# Substitution analysis of a minibinder against a cohesin domain-containing protein

The target is a cohesin domain-containing protein from the Bacteroidota/Chlorobiota group.

Target sequence: MSQRKTYRYKNLSVAVQDNEDVTFTVDFISDVNTSYTLVDIPGNNDPEIDDEGSALLGKGSDLRSEKTIVVCDVDNLADQEDRITINFLVNGEVIVPFDKPKSEEPRPIIVLKIKFPEP

Starting binder sequence: DEFMERVRRLAAKFARRVIERFRAIFDAGDGDNLERRARAEYRRLLNHALLMAEAMPDDDDDDGTIDLRRARRYMRRVLFSAYRYLLSLFRALQ

The two are predicted to dock like this:
Amino acid sequence: MSQRKTYRYKNLSVAVQDNEDVTFTVDFISDVNTSYTLVDIPGNNDPEIDDEGSALLGKGSDLRSEKTIVVCDVDNLADQEDRITINFLVNGEVIVPFDKPKSEEPRPIIVLKIKFPEP
Amino acid sequence: DEFMERVRRLAAKFARRVIERFRAIFDAGDGDNLERRARAEYRRLLNHALLMAEAMPDDDDDDGTIDLRRARRYMRRVLFSAYRYLLSLFRALQ
Repeated sequence: MSQRKTYRYKNLSVAVQDNEDVTFTVDFISDVNTSYTLVDIPGNNDPEIDDEGSALLGKGSDLRSEKTIVVCDVDNLADQEDRITINFLVNGEVIVPFDKPKSEEPRPIIVLKIKFPEP
Repeated sequence: DEFMERVRRLAAKFARRVIERFRAIFDAGDGDNLERRARAEYRRLLNHALLMAEAMPDDDDDDGTIDLRRARRYMRRVLFSAYRYLLSLFRALQ
């Protein structure tokens, strides 16, 4: 049972100013019992998000040296749901509108790789 | 190369996180539960570290140039070393 499907979005790019705070948000449209989101940023203060919510990643200038990697582990979706619908946002803008049938993979792993270039 | 360098930085991040979480569990201080809680947290952090390491390859054509088995082994080794060291300190302080 180690063959959970991983959905990968590797060419995401969001232009941000050097001085701009960058906030990442997981917004579950589908009802979820258990999920968590791990974020690997440049530096040492990686945020974690339980189920849904937002995390400050840092300033744009601090995030340019490497890609930010987000891993969302949907461990337990509510039984009544037949689709897994999640919006992933940067600074209020949807960068990935994830929407897949639960029947394809009921416990997906979702990977986002995001660059934050200068405008 | 660049993949393994990022894996090493990730491992260092998670090792520091093991130390911080173990210290928090120790400071919260109920003798009989401390080792059980520390072991549970270590297992959780190791699972998170492995998940992130498996996510790190840049694309789907990493068929032979990315050694995920080596990355997972390295991650397990680093985190287990931190965990065993902290356990030995905890036992010495009891």

All structures and changes in binding described here are computational predictions, untested by experiment.

## 1. Arg6 to His

Arg6, in the binder's first helix, forms salt bridges with target Asp40 and Glu66, hydrogen-bonds to the Lys67 backbone and rests against Ile69. Its substitution by histidine is predicted to be neutral, so the starting design remains the current lead. His6 makes no lasting contact, but binder Arg9 switches from target Glu66 to Asp40, which may partly compensate.

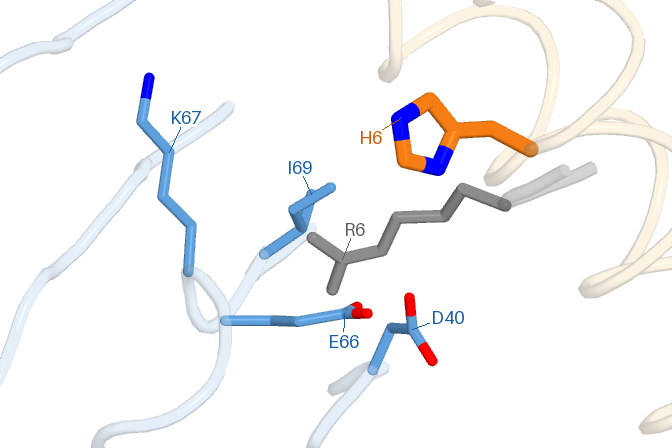
Arg6 to His, with the old side chain in gray, the new one in orange, and target Asp40, Glu66, Lys67 and Ile69 in blue. Dashes in these pictures mark polar contacts in a single prediction; the text goes by what most predictions agree on, which may be fewer bonds.

## 2. Lys13 to Leu

Binder Lys13, on the first helix, pairs with target Asp40 and Asp46 and hydrogen-bonds to the backbone of Ile41 and Gly43. Leucine is strongly disfavored by the calculation. No reliable binding mode emerges, probably because a hydrocarbon side chain offers this acidic loop neither charge nor hydrogen bonds.

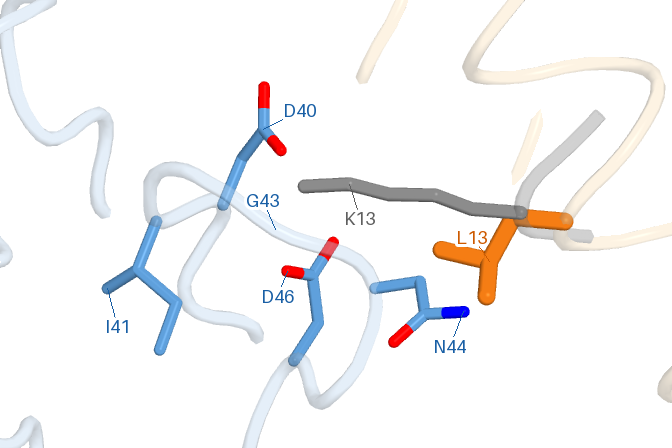
Lys13 to Leu beside target Asp40, Ile41, Gly43 and Asp46.

## 3. Lys13 to Asn, Leu51 to Arg and Ala55 to Phe

This variant alters the loop-binding Lys13 and two residues of the binder's second helix. Leu51 lies against target Asp73, while Ala55 touches Val111 and bonds through its backbone to target Arg8 and Lys113. The modelled interface deteriorates sharply, and the binder cannot be placed with confidence. Lost charge or added bulk could be responsible, but their effects cannot be separated.

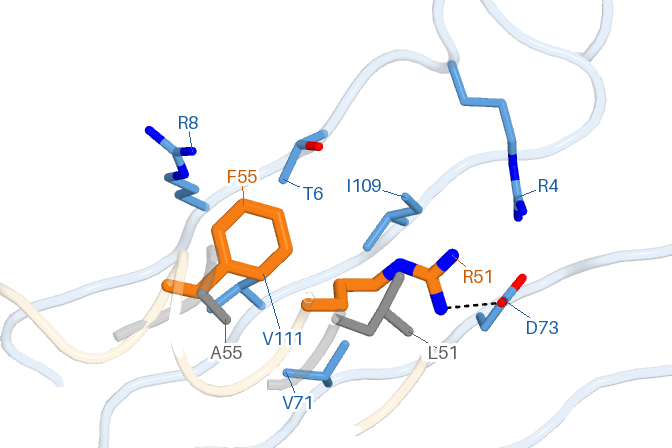
Ala55 to Phe and Leu51 to Arg near target Arg8, Asp73, Ile109 and Val111.

## 4. Arg6 to Leu

Leucine replaces binder Arg6, the partner of target Asp40 and Glu66. The calculation registers essentially no change, and the current lead stands. Leu6 has no stable partner, while binder Arg44 gains a salt bridge to target Glu48. The Arg6 contacts appear dispensable in this background.

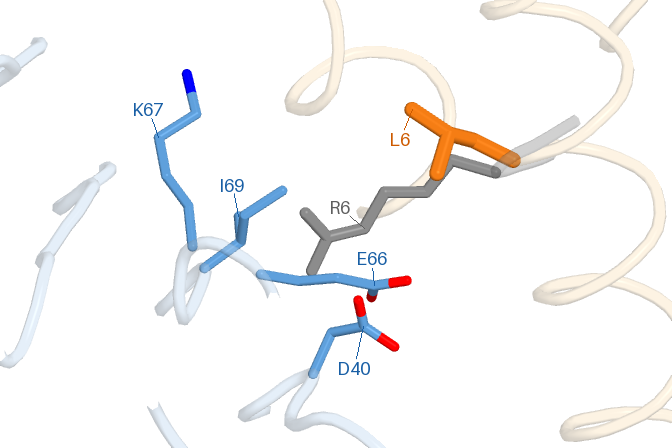
Arg6 to Leu with target Asp40, Glu66, Lys67 and Ile69.

## 5. Arg17 to Tyr

In the binder's first helix, Arg17 forms a salt bridge with target Glu48. Tyrosine brings a large predicted loss. With no dependable pose, the cause is uncertain: the rigid ring may fit poorly, or this design may rely on positive charge near Glu48.

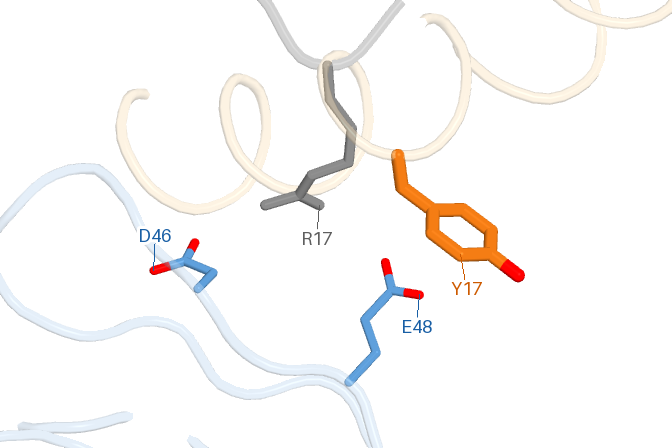
Arg17 to Tyr, overlaid on the earlier design's pose, with target Asp46 and Glu48.

## 6. Asp59 to Phe

Asp59 sits in a binder loop and only grazes target Lys10. Phenylalanine is neither favored nor disfavored by the calculation and is not retained. The ring merely brushes target Arg8, suggesting that it finds little hydrophobic surface to bury.

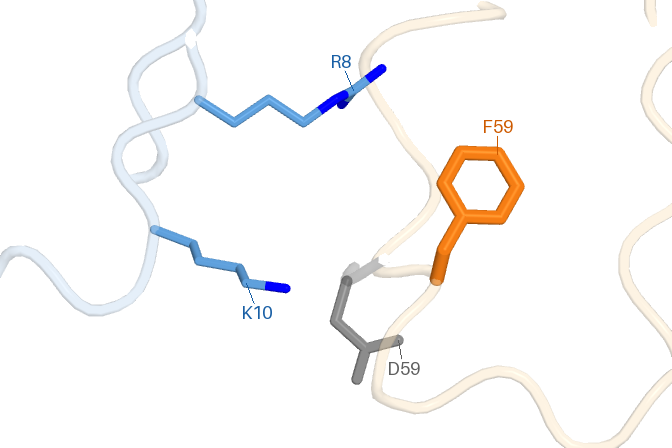
Asp59 to Phe near target Arg8 and Lys10.

## 7. Lys13 to Arg

This substitution preserves the charge with which binder Lys13 engages target Asp40, Asp46 and the intervening backbone. It is predicted to be deleterious. Arg13 keeps both salt bridges and the Gly43 bond but loses the bond to Ile41, and binder Arg6 loses its salt bridge to target Glu66. The loop seems to suit a compact ammonium group better than a flat guanidinium.

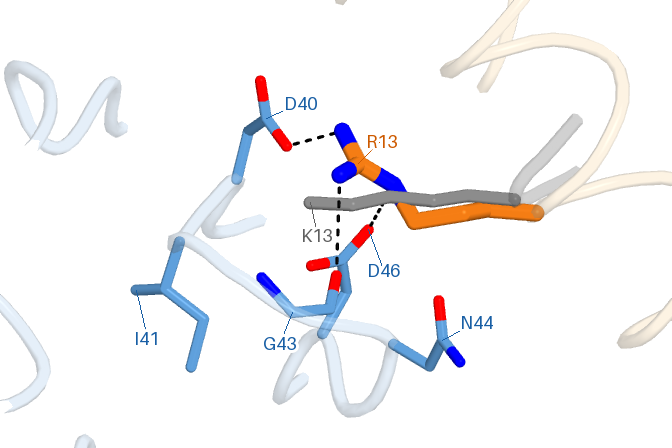
Lys13 to Arg among target Asp40, Ile41, Gly43 and Asp46.

## 8. Glu20 to Arg, Phe26 to Tyr and Arg44 to Gln

Glu20 and Phe26 in the binder's first helix, and Arg44 in its second, have no persistent target contacts. With all three substituted, the modelled interface improves, and this variant becomes the current lead.

Arg20 forms salt bridges with target Asp46 and Glu48, Gln44 touches and hydrogen-bonds to target Tyr36, and Tyr26 remains unengaged. Binder Lys13 trades its Asp46 salt bridge for a bond to the target's Asn45 backbone. Reversing a negative charge beside two carboxylates plausibly helps, although no substitution can be credited individually.

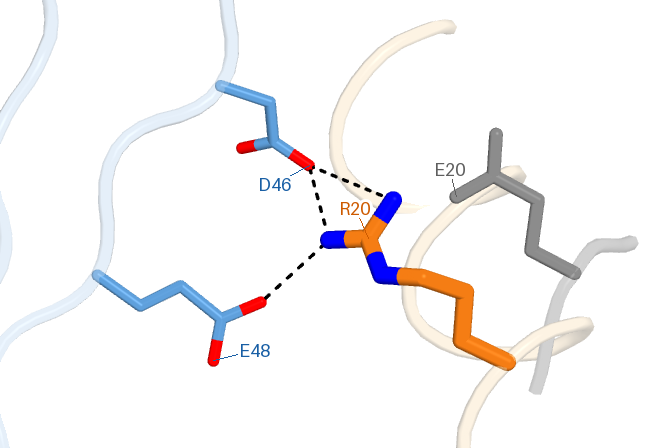
Glu20 to Arg with target Asp46 and Glu48.

## 9. Phe14 to Met

Binder Phe14, in the first helix, makes no sustained contact with the target. Methionine yields a predicted gain and is carried forward. Met14 settles against target Leu38, while binder Arg17 and His48 gain hydrogen bonds to target Tyr36 and Asp73, respectively. A flexible side chain may reach this nonpolar part of the strand more easily than a ring.

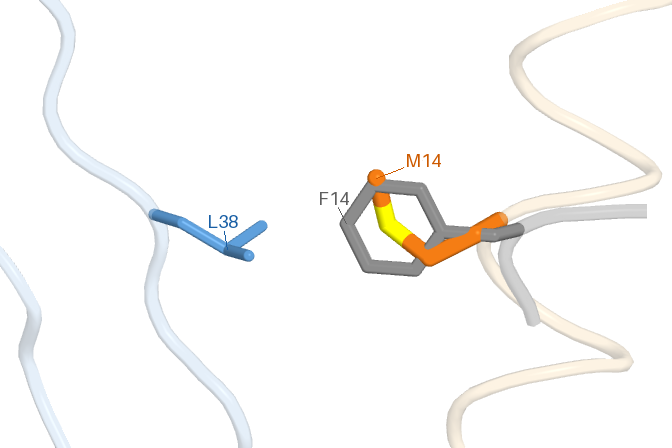
Phe14 to Met beside target Leu38.

## 10. Arg9 to Pro, Leu10 to Val and Lys13 to Arg

On the binder's first helix, Arg9 engages target Glu66 and the Gly43 backbone, Leu10 skims Asp40, and Lys13 holds Asp40 and the following loop. The combination is predicted to be highly deleterious.

The binder shifts position. Pro9 has no lasting contact, Val10 meets target Asp40, and Arg13 keeps the Asp40 bridge but loses the backbone bonds to Gly43 and Asn45. Proline may also distort the helix, though its contribution is not isolated.

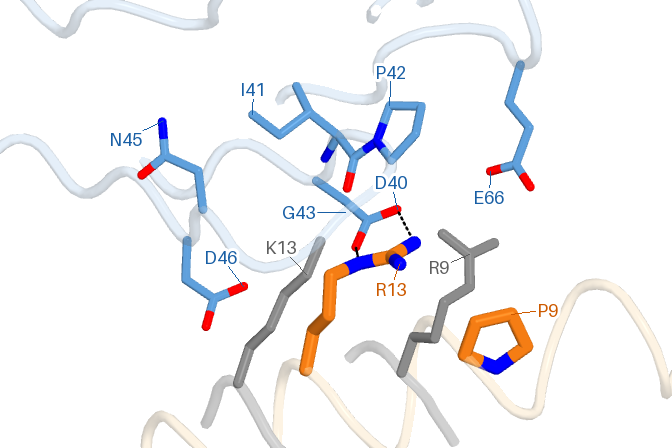
Lys13 to Arg and Arg9 to Pro with target Asp40, Ile41, Gly43, Asp46 and Glu66.

## 11. Met56 to Asp

Met56 ends the binder's second helix, where its side chain meets target Ile69 and its backbone bonds to Lys113. Aspartate produces a large predicted loss, with no well-defined complex. Placing a short, charged group against a hydrophobic residue probably sacrifices packing and adds a desolvation cost.

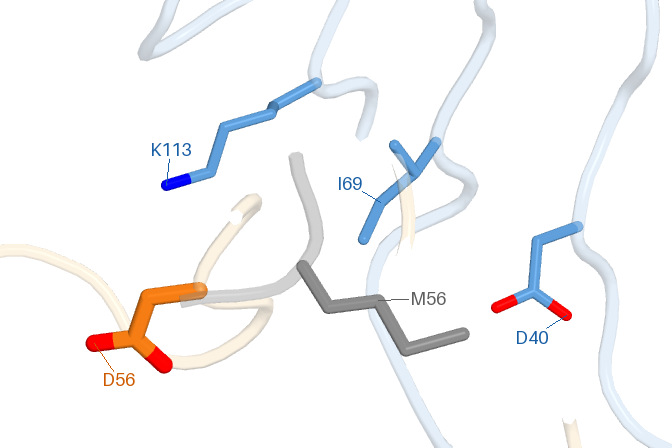
Met56 to Asp near target Asp40, Ile69 and Lys113.

## 12. Ala49 to Ser

Binder Ala49, in the second helix, makes marginal contact with target Leu38. Serine is predicted to be neutral and is not adopted. It finds no steady partner, and the accompanying gains and losses of polar contacts along the first helix appear to balance.

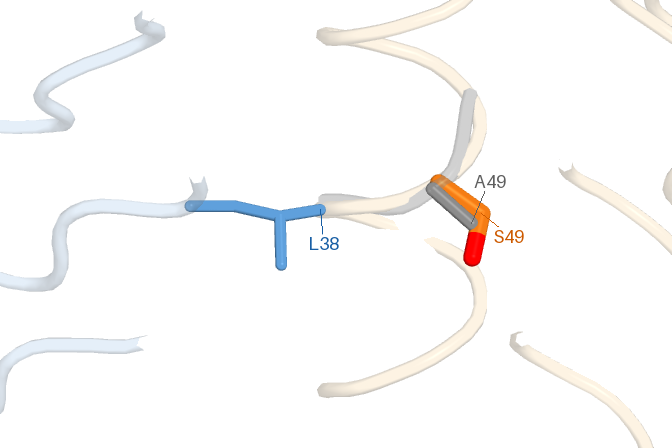
Ala49 to Ser beside target Leu38.

## 13. Arg20 to Asn

Binder Arg20 pairs with target Asp46 and Glu48. With asparagine, predicted binding is about the same, and the current lead is kept. Both salt bridges vanish, while binder Leu51 gains contact with target Asp73. These bridges therefore seem to add little, and the gain in variant 8 may instead reflect removal of Glu20 or the accompanying substitutions.

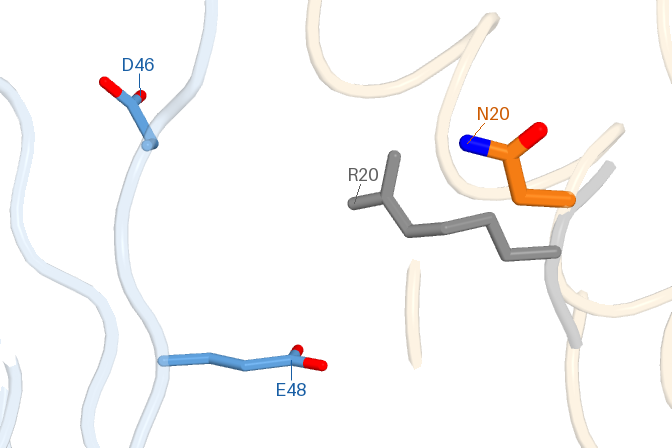
Arg20 to Asn with target Asp46 and Glu48.

## 14. Arg9 to Ala

Alanine replaces binder Arg9, which reaches target Glu66 and the Gly43 backbone. The calculation strongly disfavors this variant. Ala9 makes neither contact, and binder Arg6 picks up a Glu66 salt bridge while leaving target Ile69. Arg9 may matter because it links two target loops, a role that restoring the salt bridge alone does not fill.

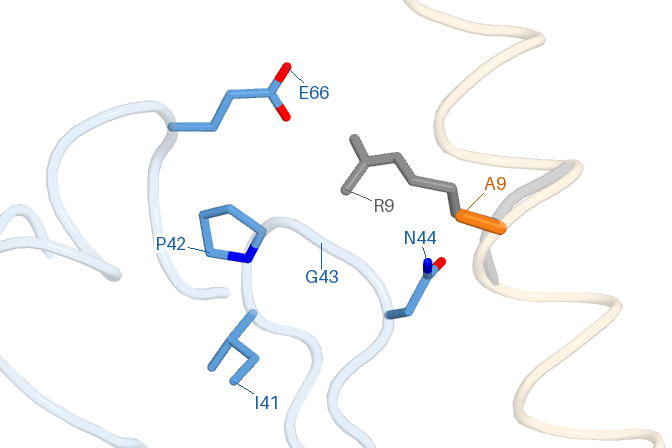
Arg9 to Ala near target Ile41, Pro42, Gly43 and Glu66.

## 15. His48 to Met

His48, on the binder's second helix, touches target Tyr36 and Asp73 and hydrogen-bonds to the latter. Methionine is predicted to be beneficial and joins the current lead. Met48 lies across target Tyr36, Thr37, Leu38, Val71 and Asp73, while binder Arg6 and Arg9 gain salt bridges to Glu66 and Asp40, respectively. Broader packing over the strands likely outweighs the lost hydrogen bond.

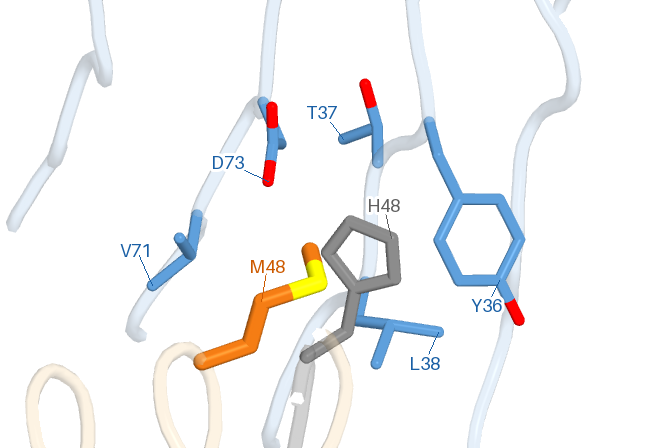
His48 to Met with target Tyr36, Thr37, Leu38, Val71 and Asp73.

## 16. Arg6 to Met

Binder Arg6 now engages target Asp40, Glu66 and the Lys67 backbone. On substitution by methionine, the modelled interface deteriorates. Met6 only brushes Glu66, and binder Arg9 loses its contacts with target Ile41 and Pro42. Since histidine and leucine are tolerated in the starting design, the value of Arg6 may depend on the surrounding network.

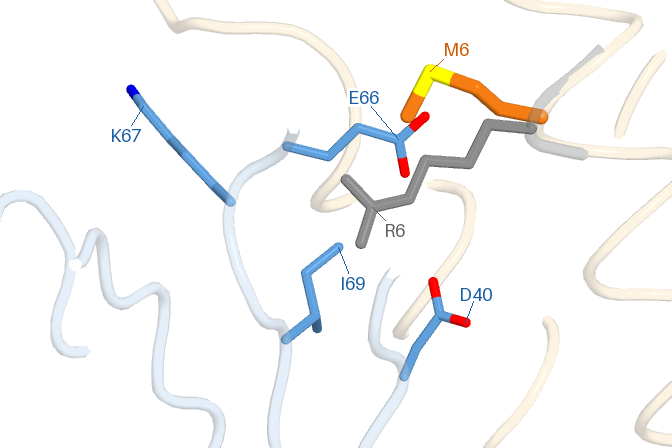
Arg6 to Met with target Asp40, Glu66, Lys67 and Ile69.

## 17. Arg17 to Ile

In the current lead, Arg17 forms salt bridges with target Asp46 and Glu48, hydrogen-bonds to Tyr36 and touches Leu38. Isoleucine leaves predicted binding essentially unchanged and is not kept. Ile17 sits against target Leu38 and Asp46, and binder Arg21 moves from target Tyr36 to Asp50. The contrast with tyrosine may reflect a better fit, or the nearby charge now supplied by binder Arg20.

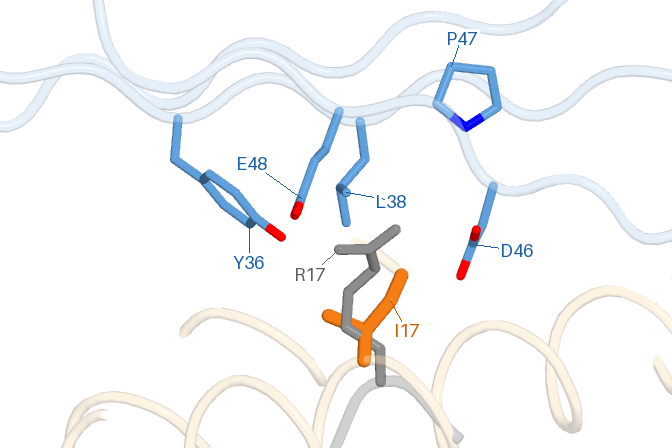
Arg17 to Ile among target Tyr36, Leu38, Asp46 and Glu48.

## 18. Asn47 to Thr

Asn47, in the binder's second helix, lightly touches target Ile109. Threonine gives neither a predicted gain nor a loss, so asparagine stays. The contact remains just as faint, consistent with a peripheral position.

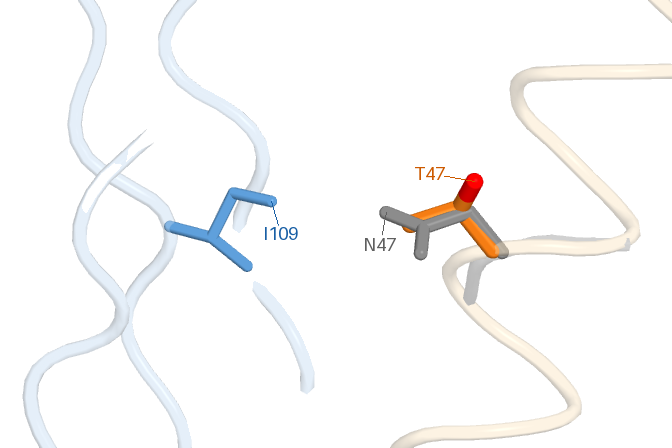
Asn47 to Thr beside target Ile109.

## The final design and the target's preferences

The best design is variant 15, which the calculation strongly favors over the start. It carries Phe14 to Met, Glu20 to Arg, Phe26 to Tyr, Arg44 to Gln and His48 to Met.

Final binder sequence: DEFMERVRRLAAKMARRVIRRFRAIYDAGDGDNLERRARAEYRQLLNMALLMAEAMPDDDDDDGTIDLRRARRYMRRVLFSAYRYLLSLFRALQ

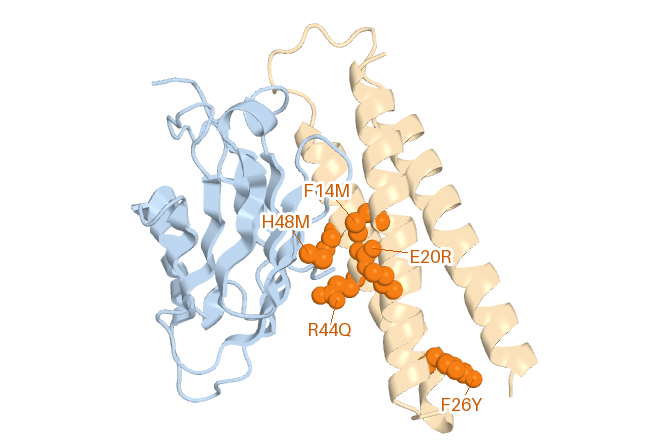
The final complex, with the target in pale blue, the binder in pale orange and the side chains that differ from the start as orange spheres.

The predictions favor a binder that combines a basic patch with a nonpolar one. The target's Asp40, Asp46, Glu66 and loop backbone call for positively charged hydrogen-bond donors, above all lysine at binder position 13 and arginine at 9. Arginine at 6 is preferred to methionine in the final background. Positions 17 and 20 can each give up their salt bridges in the later designs, so a modelled contact is not necessarily an important one.

Over the target strands bearing Tyr36, Leu38, Ile69 and Val71, the predictions favor flexible hydrophobic side chains, namely methionine at binder positions 14, 48 and 56. Binder Met52 also covers this surface, although no variant tests it. The substitutions tried at the marginal positions 47, 49 and 59 make little difference.

The calculations argue against replacing binder Lys13, even with arginine, truncating Arg9, or placing aspartate at 56. Tyrosine at 17 is also strongly disfavored, at least in the starting design.